# Tuning an antibody against a Vibrionales lipoprotein

The target is a lipoprotein from Vibrionales bacteria, or possibly one domain of it. The site spans a set of β-strands and neighboring helices and loops, mixing charged side chains with hydrophobic patches.

Target sequence: MIFTPSSQPVEHGPALCDALKDFLIANKSTFQDKLIPDLSYIDDMAHNVNGIEIQSVNHLAENRYQIEYSYDWELFLGCSDINQSGTGHDHIRFTLDPEGQINMEYLFPDELDTSDEL

Starting antibody Fv: VH: QVQLQQSGPRLVRPSQTLSLTCAISGDSISKNLAYWSWIRQSPSRGLEWLGRTAYLDKWINDYAVSVKSRITVNPDTSRNQFTLQLNSVTPEDTALYYCARDGYDDGGVYVYAFAYWGQGTLVTVSS VL: QSALTQPASVSGSPGQSITISCTGTSSDGRRFYYVNWYQQHPDKAPKVLLYEDNNRASGVSSRFSGSKSGNTASLTISGLQAEDQADYHCSSYGIGIGEVFGGGTKLTVL

This is the structural model for those sequences.
């Protein structure tokens, strides 16, 4: 996904974080499923509701940033009529290249498209 | 500088609740991007992360699966401290307990590692 | 049980290089992020050596280096010195898992 910076060359730093956050929120449907873990560590019946919530974007160094996010889950135990819910919290890092390409730093070599887009 | 000072009892009886406190100086417990954790160490298990609290637009908690049914970590903003409560302890909970901060600025780079640790509290669970 | 496996001990003579491994073995899709390395001397809290696989924390000697290939991270100590005798821990963060430590490696300097 391509972020369009307000100036060229891109001036990396904390000042860019609000614009990156707004862009990521607007485009979260393209990547959010890769950020929600297998919830079976909670219970086999646990499932995500409402995707992710992006809480902050922060500058780490140079062209590198981090997303802090949460994901809600629900657990329905139909036979006991017990419902439980909770929230997981995680972060993921990304780079922003000079053309505005956002490259998420996924660590797992699974079926997910790990972009090396720079 | 950020310093973490632990307090709490060193002897706890089985089935009781282990309670420890970590007082923070040099920074606020509600500092954004700071994760405040409890970690324990024993000869049989090595280092074991137990759980954390953090302020990310609201207070959040995450707990290790191994203890999630028994653990509570609470922030106290008025005293700038956070607590560990571990219920229904057994001798297997005997360990050296640390509080630690994850997330810090290291020369202009924000690093997620445990750079600040309390002094440690050896807690023995026995009758 | 640890999802990160380290050798229980390693040894070397002064001036040599040694390497300590940290291998992820999680069956739940290996959602481990970057590996951190800690040095722990007796009766002291751990001290961060490396973060994000290969970056040295401020004040850490260039004799400490790290790498990662596939599911295995490595800490290399070159020019081994007597004060390097300590326990070494790896850790990682995983989405949905939280923080995980390896079992630790005792380094003996002969």
């Amino acid at each position: 996904m391509i972020f369009t910076p307000s100036s060229q060359p891109v001036e990396h730093g904390p000042a860019l974080c609000d614009a990156l956050k707004d862009f990521l929120i607007a485009n979260k449907s393209t990547f959010q499923d890769k950020l929600i873990p297998d919830l079976s560590y909670i219970d086999d019946m646990a499932h995500n509701v409402n995707g992710i919530e992006i809480q902050s974007v922060n500058h780490l160094a140079e062209n590198r940033y981090q997303i802090e996010y949460s994901y809600d889950w629900e657990l329905f135990l139909g036979c006991s009529d017990i419902n439980q819910s909770g929230t997981g919290h995680d972060h993921i890092r990304f780079t922003l290249d000079p053309e505005g390409q956002i490259n998420m730093e996924y660590l797992f070599p699974d079926e997910l498209d790990t972009s090396d887009e720079l | 500088q950020v310093q973490l000072q632990q307090s709490g009892p060193r002897l706890v009886r089985p089935s009781q609740t282990l309670s420890l406190t970590c007082a923070i100086s040099g920074d606020s417990i509600s500092k954004n991007l700071a994760y405040w954790s409890w970690i324990r160490q024993s000869p049989s298990r090595g280092l074991e992360w137990l759980g954390r609290t953090a302020y990310l637009d609201k207070w959040i908690n995450d707990y290790a699966v191994s203890v999630k049914s028994r653990i509570t970590v609470n922030p106290d903003t008025s005293r700038n401290q956070f607590t560990l409560q571990l219920n229904s302890v057994t001798p297997e909970d005997t360990a050296l307990y640390y509080c630690a901060r994850d997330g810090y600025d290291d020369g202009g780079v924000y690093v997620y590692a445990f750079a600040y640790w309390g002094q440690g509290t050896l807690v023995t669970v026995s009758s | 049980q640890s999802a990160l496996t380290q050798p229980a001990s390693v040894s070397g003579s002064p001036g040599q290089s040694i390497t300590i491994s940290c291998t992820g073995t999680s069956s739940d899709g290996r959602r481990f992020y970057y590996v951190n390395w800690y040095q722990q001397h007796p009766d002291k809290a751990p001290k961060v050596l490396l973060y994000e696989d290969n970056n040295r924390a401020s004040g850490v000697s260039s004799r400490f280096s790290g790498s990662k290939s596939g599911n295995t991270a490595s800490l290399t100590i070159s020019g081994l010195q007597a004060e390097d005798q300590a326990d070494y821990h790896c850790s990682s963060y995983g989405i949905g898992i939280g923080e995980v430590f390896g079992g630790g490696t005792k380094l003996t300097v002969l």

Every structure here is modelled, and the effect of each swap is inferred from the predicted interface rather than measured. Numbering is sequential along each chain. Antibody residues are marked heavy or light; unmarked residues are the target's.

Initially, the heavy chain meets the strands around Asn58, Ala61 and Glu68, while the light chain covers Asp90, Arg93 and Leu107. Each mutant is built on the best design so far, the template, and compared with it.

## 1. Light Y93S

Light Tyr93, in CDR-L3, hydrogen-bonds to Asp90 and the His89 backbone and rests against His91. With serine, predicted binding is about the same, and the template stays. Serine makes no lasting contact and the antibody shifts, suggesting that the tyrosine's contacts are dispensable in this design.

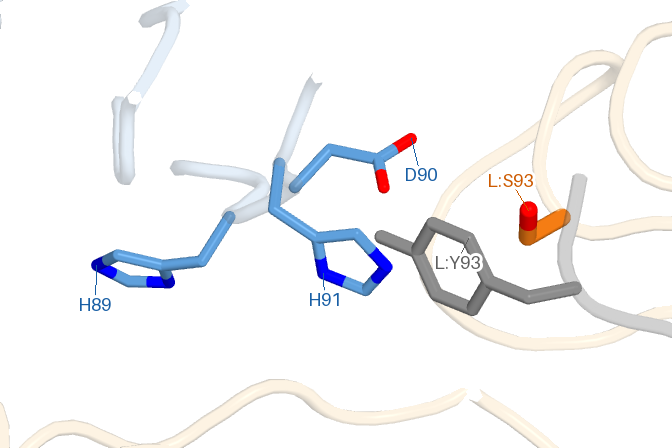
Light Y93S, with the old side chain in gray, the new in orange, and target His89, Asp90 and His91 in blue. Dashes in these pictures mark polar contacts in a single prediction; the text follows the consensus of the predictions, so the two can differ.

## 2. Heavy Y110I / light I95K

Heavy Tyr110, in CDR-H3, grazes Leu60, while light Ile95, in CDR-L3, sits against Pro37 and Asp90. The pair is expected to enhance affinity and becomes the template.

Heavy Ile110 nestles against Leu60, and their backbones hydrogen-bond. Light Lys95 touches Leu35, Pro37 and Phe108, hydrogen-bonds to the Lys34 backbone and forms a salt bridge with Glu111. Nearby, light Arg31 pairs with Asp110. Isoleucine may favor a strand-like backbone, while lysine offers a greasy stem with a charged tip. Either swap, or both, could be responsible.

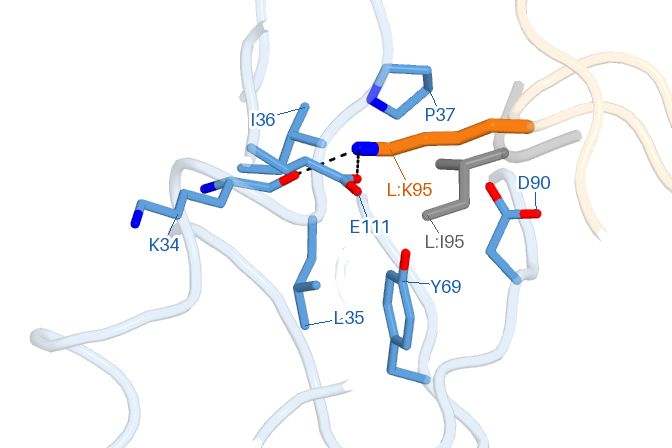
Light I95K among target Lys34, Leu35, Pro37, Asp90 and Glu111.

## 3. Light K95P

Light Lys95 reaches the Lys34 backbone and Glu111. Proline there is expected to reduce affinity. It touches Leu107 but can neither donate a hydrogen bond nor form a salt bridge, which likely explains the loss.

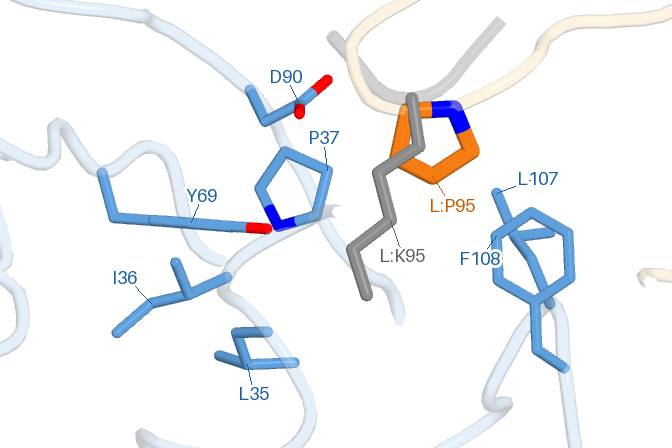
Light K95P with target Leu35, Pro37, Leu107 and Phe108.

## 4. Heavy V109W / light Y34W

Heavy Val109, in CDR-H3, contacts Ala61. Light Tyr34, in CDR-L1, lies against Arg93 and Leu107 and hydrogen-bonds to Glu105. This mutant is predicted to bind much more weakly.

Heavy Trp109 still meets Ala61, but light Trp34 retains only Arg93. The missing hydroxyl or the extra bulk at either position could be to blame.

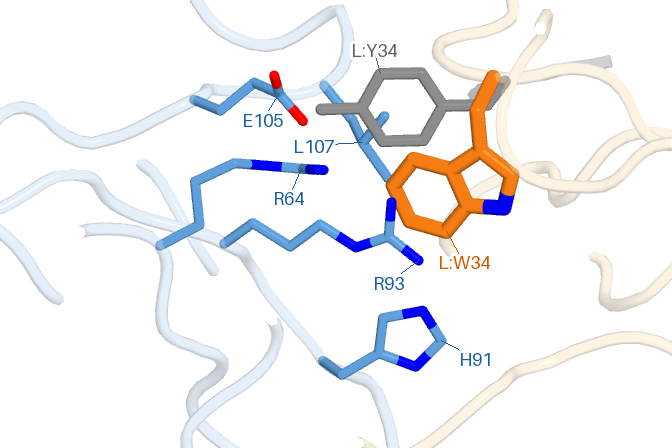
Light Y34W beside target Arg64, Arg93, Glu105 and Leu107.

## 5. Heavy Y35L

Heavy Tyr35, in CDR-H1, only brushes Glu68 in the template. Predicted binding is far weaker with leucine, and the antibody cannot be placed reliably. So slight a contact does not explain this; perhaps the ring supports neighboring loops.

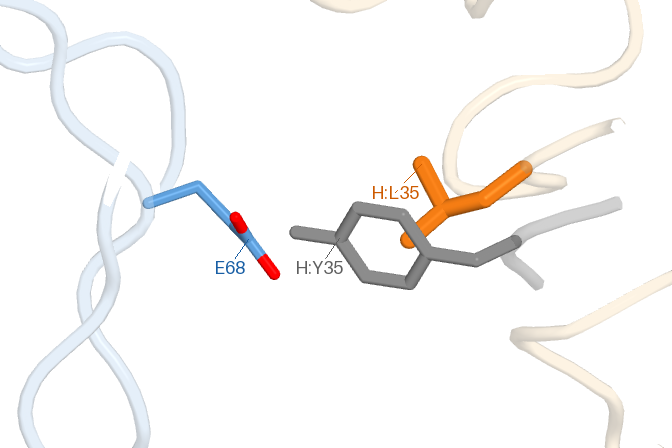
Heavy Y35L near target Glu68.

## 6. Heavy G107N

Heavy Gly107, in CDR-H3, has no stable contact with the target. Asparagine is expected to hurt badly, and no dependable binding arrangement emerges. The loop may need backbone angles or a tight space that suit glycine.

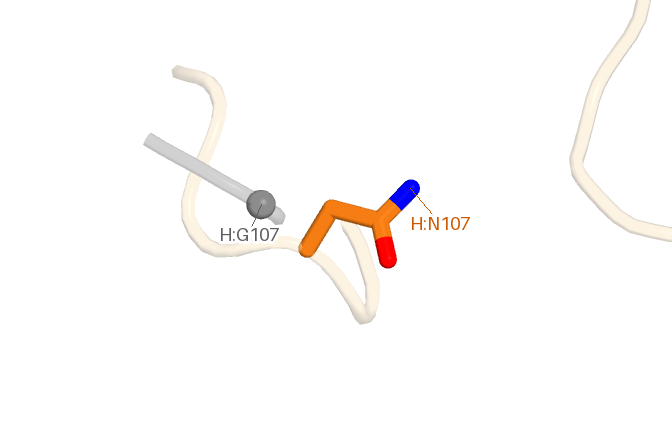
Heavy G107N, with no target residue close enough to show.

## 7. Light F32Q/Y34N

In CDR-L1, light Phe32 touches Leu118, and light Tyr34 engages Arg93, Glu105 and Leu107. Replacing both rings with amides is expected to reduce affinity sharply. The antibody's position becomes uncertain. Lost aromatic packing is a plausible cause, though the two swaps cannot be separated.

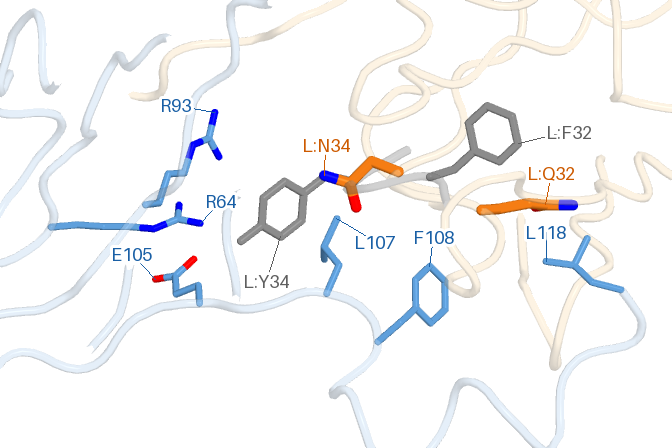
Light F32Q/Y34N with target Arg93, Glu105, Leu107 and Leu118.

## 8. Heavy D105N

Heavy Asp105, in CDR-H3, makes no persistent target contact. With asparagine, the antibody is predicted to bind more tightly, and this mutant becomes the template.

Heavy Asn105 makes no lasting contact either. Elsewhere, heavy Leu56 and heavy Asp57 now meet Gln55, with the aspartate close to the similarly charged Glu53. The contacts give no direct explanation, but shedding a negative charge may suit this acidic target or alter the loop's shape.

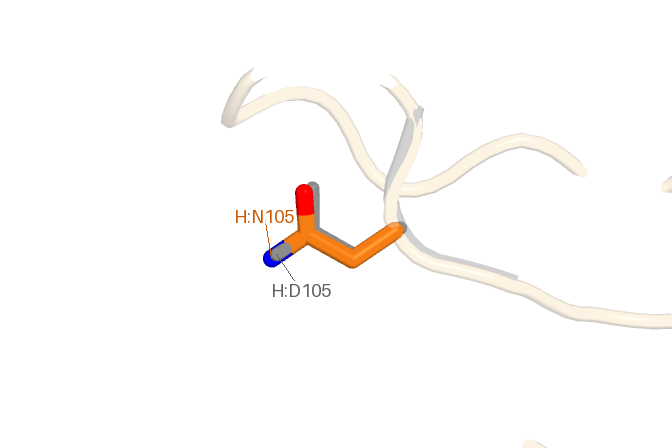
Heavy D105N, with no target residue within drawing range.

## 9. Light K95P

In the new template, light Lys95 still engages Lys34, Leu35, Pro37 and Glu111. Predicted binding is again weaker with proline, which merely skims Pro37 and Asp90. Heavy Asp57 gains a salt bridge to Lys21, apparently too little to replace the lysine's interactions.

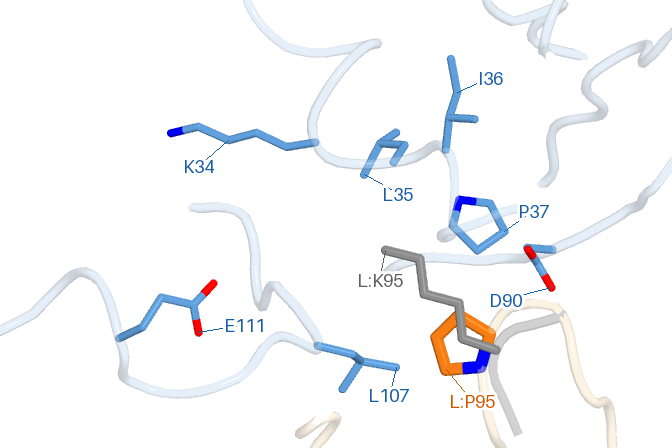
Light K95P near target Lys34, Pro37, Asp90 and Glu111.

## 10. Heavy V109L/I110F

Heavy Val109 rests on Ala61, and heavy Ile110 holds Leu60 through packing and a backbone hydrogen bond. Enlarging both is expected to reduce affinity greatly.

Heavy Leu109 keeps its contact, but heavy Phe110 loses the hydrogen bond and hardly reaches Leu60. The original tyrosine behaved similarly, suggesting that aromatic rings fit poorly here, although the leucine may contribute too.

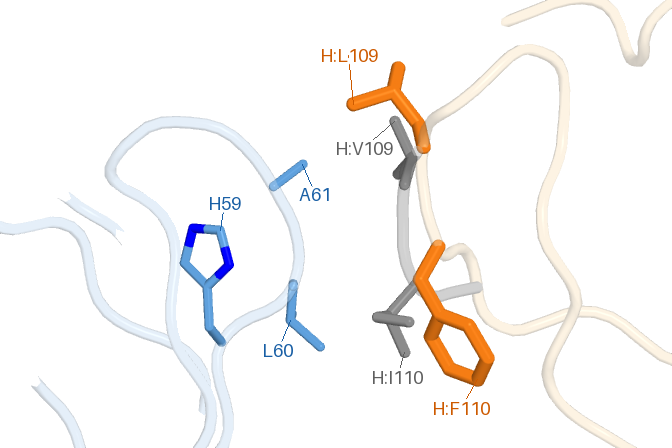
Heavy V109L/I110F alongside target His59, Leu60 and Ala61.

## 11. Heavy Y104Q / light K95P

Heavy Tyr104, in CDR-H3, has no consistent target partner, whereas light Lys95 links to Lys34 and Glu111. The mutant is predicted to bind far more weakly.

Light Pro95 keeps only Pro37, and heavy Gln104 finds no steady partner. The drop exceeds that for proline alone, hinting that the tyrosine helps organize CDR-H3.

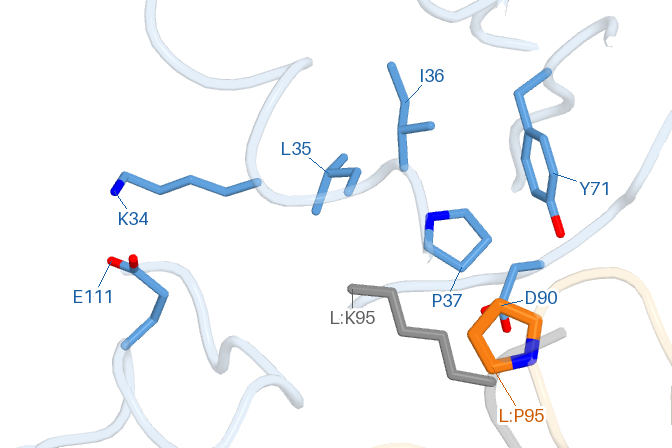
Light K95P with target Lys34, Leu35, Pro37 and Glu111.

## 12. Heavy V111L / light K95P

Heavy Val111, also in CDR-H3, lacks a stable target contact; light Lys95 pairs with Glu111. Together, these swaps are expected to hurt severely.

The antibody shifts, light Pro95 meets Leu107, and heavy Leu111 gains no lasting contact. Since proline alone costs less, the valine may help position the loop.

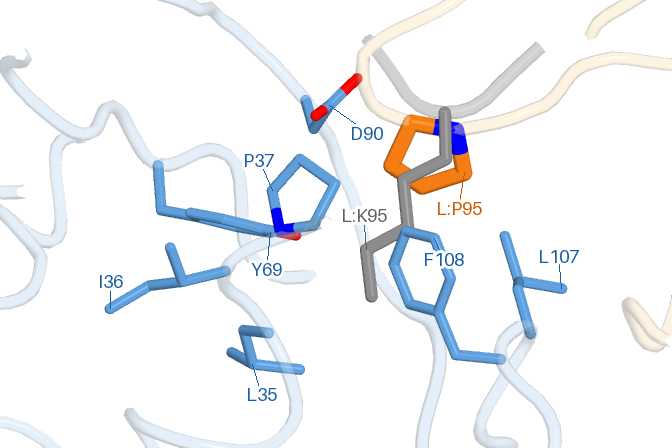
Light K95P among target Pro37, Asp90, Leu107 and Phe108.

## 13. Heavy D57T / light D28R

Heavy Asp57, in CDR-H2, touches Gln55 and lies near Glu53. Light Asp28, in CDR-L1, grazes Ser40. Predicted binding is much weaker after these swaps, with no reliable placement on the target.

Any relief of repulsion from Glu53 seems outweighed, but the contacts do not reveal why or by which swap.

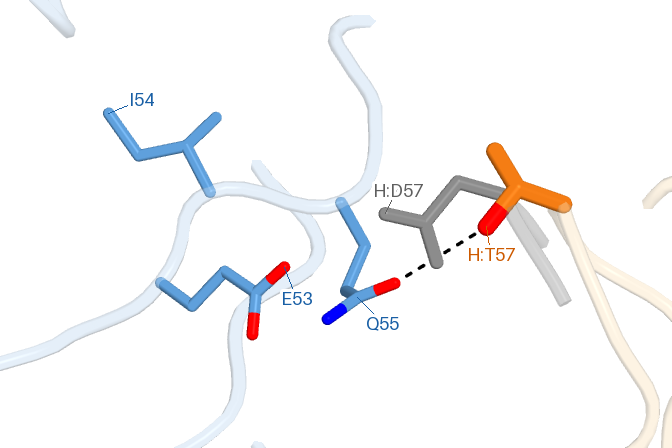
Heavy D57T beside target Glu53, Ile54 and Gln55.

## 14. Light G98H

Light Gly98, in CDR-L3, makes no sustained target contact. Histidine is expected to reduce affinity substantially. It hydrogen-bonds to the His89 backbone, but the antibody moves and CDR-H2 loses Gln55. The added bulk may disturb the overall fit more than the new bond repays.

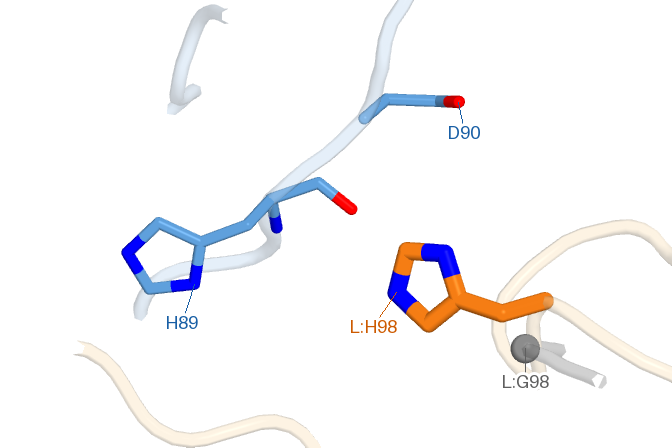
Light G98H next to target His89 and Asp90.

## 15. Heavy G107N / light Y33N

Heavy Gly107 has no regular target partner, while light Tyr33, in CDR-L1, covers Leu107 and Phe108. With two asparagines, predicted binding is far weaker.

Light Asn33 keeps Leu107 but loses Phe108, and heavy Asn107 makes no stable contact. The glycine swap alone is very costly in mutant 6, so the tyrosine's share is unclear.

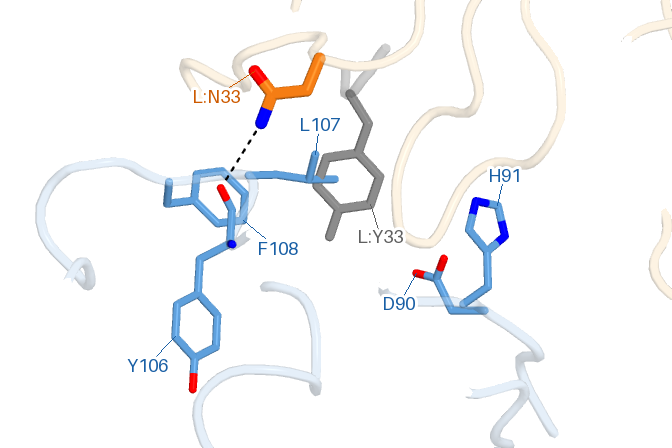
Light Y33N with target His91, Leu107 and Phe108.

## 16. Light F32G

Light Phe32 now only brushes Phe108. Glycine there is expected to hurt. It makes glancing contact with Leu107 and Phe108, while light Arg31 loses its salt bridge to Asp110 and light Tyr33 loses Phe108. The ring probably helps hold these neighbors in place.

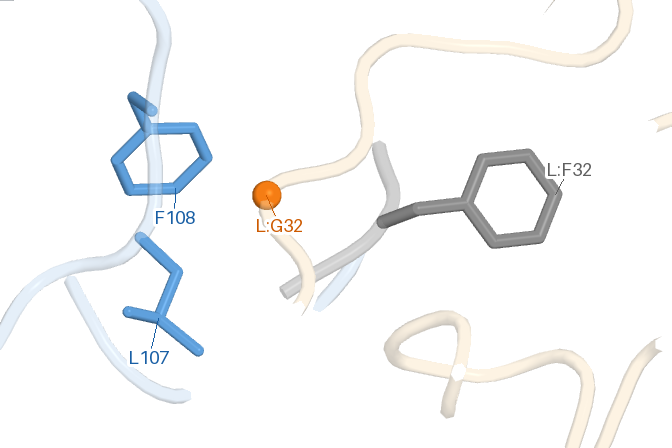
Light F32G near target Leu107 and Phe108, with the old antibody overlaid on the new pose.

## What this target wants

The best design is mutant 8, carrying heavy D105N/Y110I and light I95K. It is predicted to bind much more tightly than the starting antibody, with moderate confidence in the modelled interface.

Final sequence: VH: QVQLQQSGPRLVRPSQTLSLTCAISGDSISKNLAYWSWIRQSPSRGLEWLGRTAYLDKWINDYAVSVKSRITVNPDTSRNQFTLQLNSVTPEDTALYYCARDGYNDGGVIVYAFAYWGQGTLVTVSS VL: QSALTQPASVSGSPGQSITISCTGTSSDGRRFYYVNWYQQHPDKAPKVLLYEDNNRASGVSSRFSGSKSGNTASLTISGLQAEDQADYHCSSYGKGIGEVFGGGTKLTVL

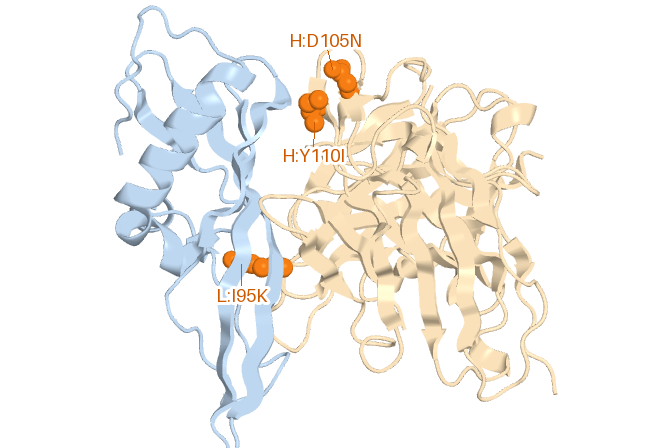
The final complex, with the target in pale blue, the antibody in pale orange and the changed side chains as orange spheres.

The predictions favor lysine at light 95, where a long, positive side chain reaches Glu111 and the Lys34 backbone. They also favor compact, β-branched residues at heavy 109 and 110, against Ala61 and Leu60, and tyrosines at light 33 and 34, across the patch around Leu107. Those four preferences rest on paired swaps. Light Glu52 forms salt bridges with Arg64 and Arg93, though no mutant tests it.

Behind the contacts, the predictions prefer neutral asparagine to aspartate at heavy 105, and favor keeping heavy Tyr35, light Phe32 and probably heavy Tyr104 and heavy Val111. They argue against proline at light 95 and against enlarging heavy Gly107 or light Gly98. Even residues that scarcely touch this target can strongly affect predicted binding.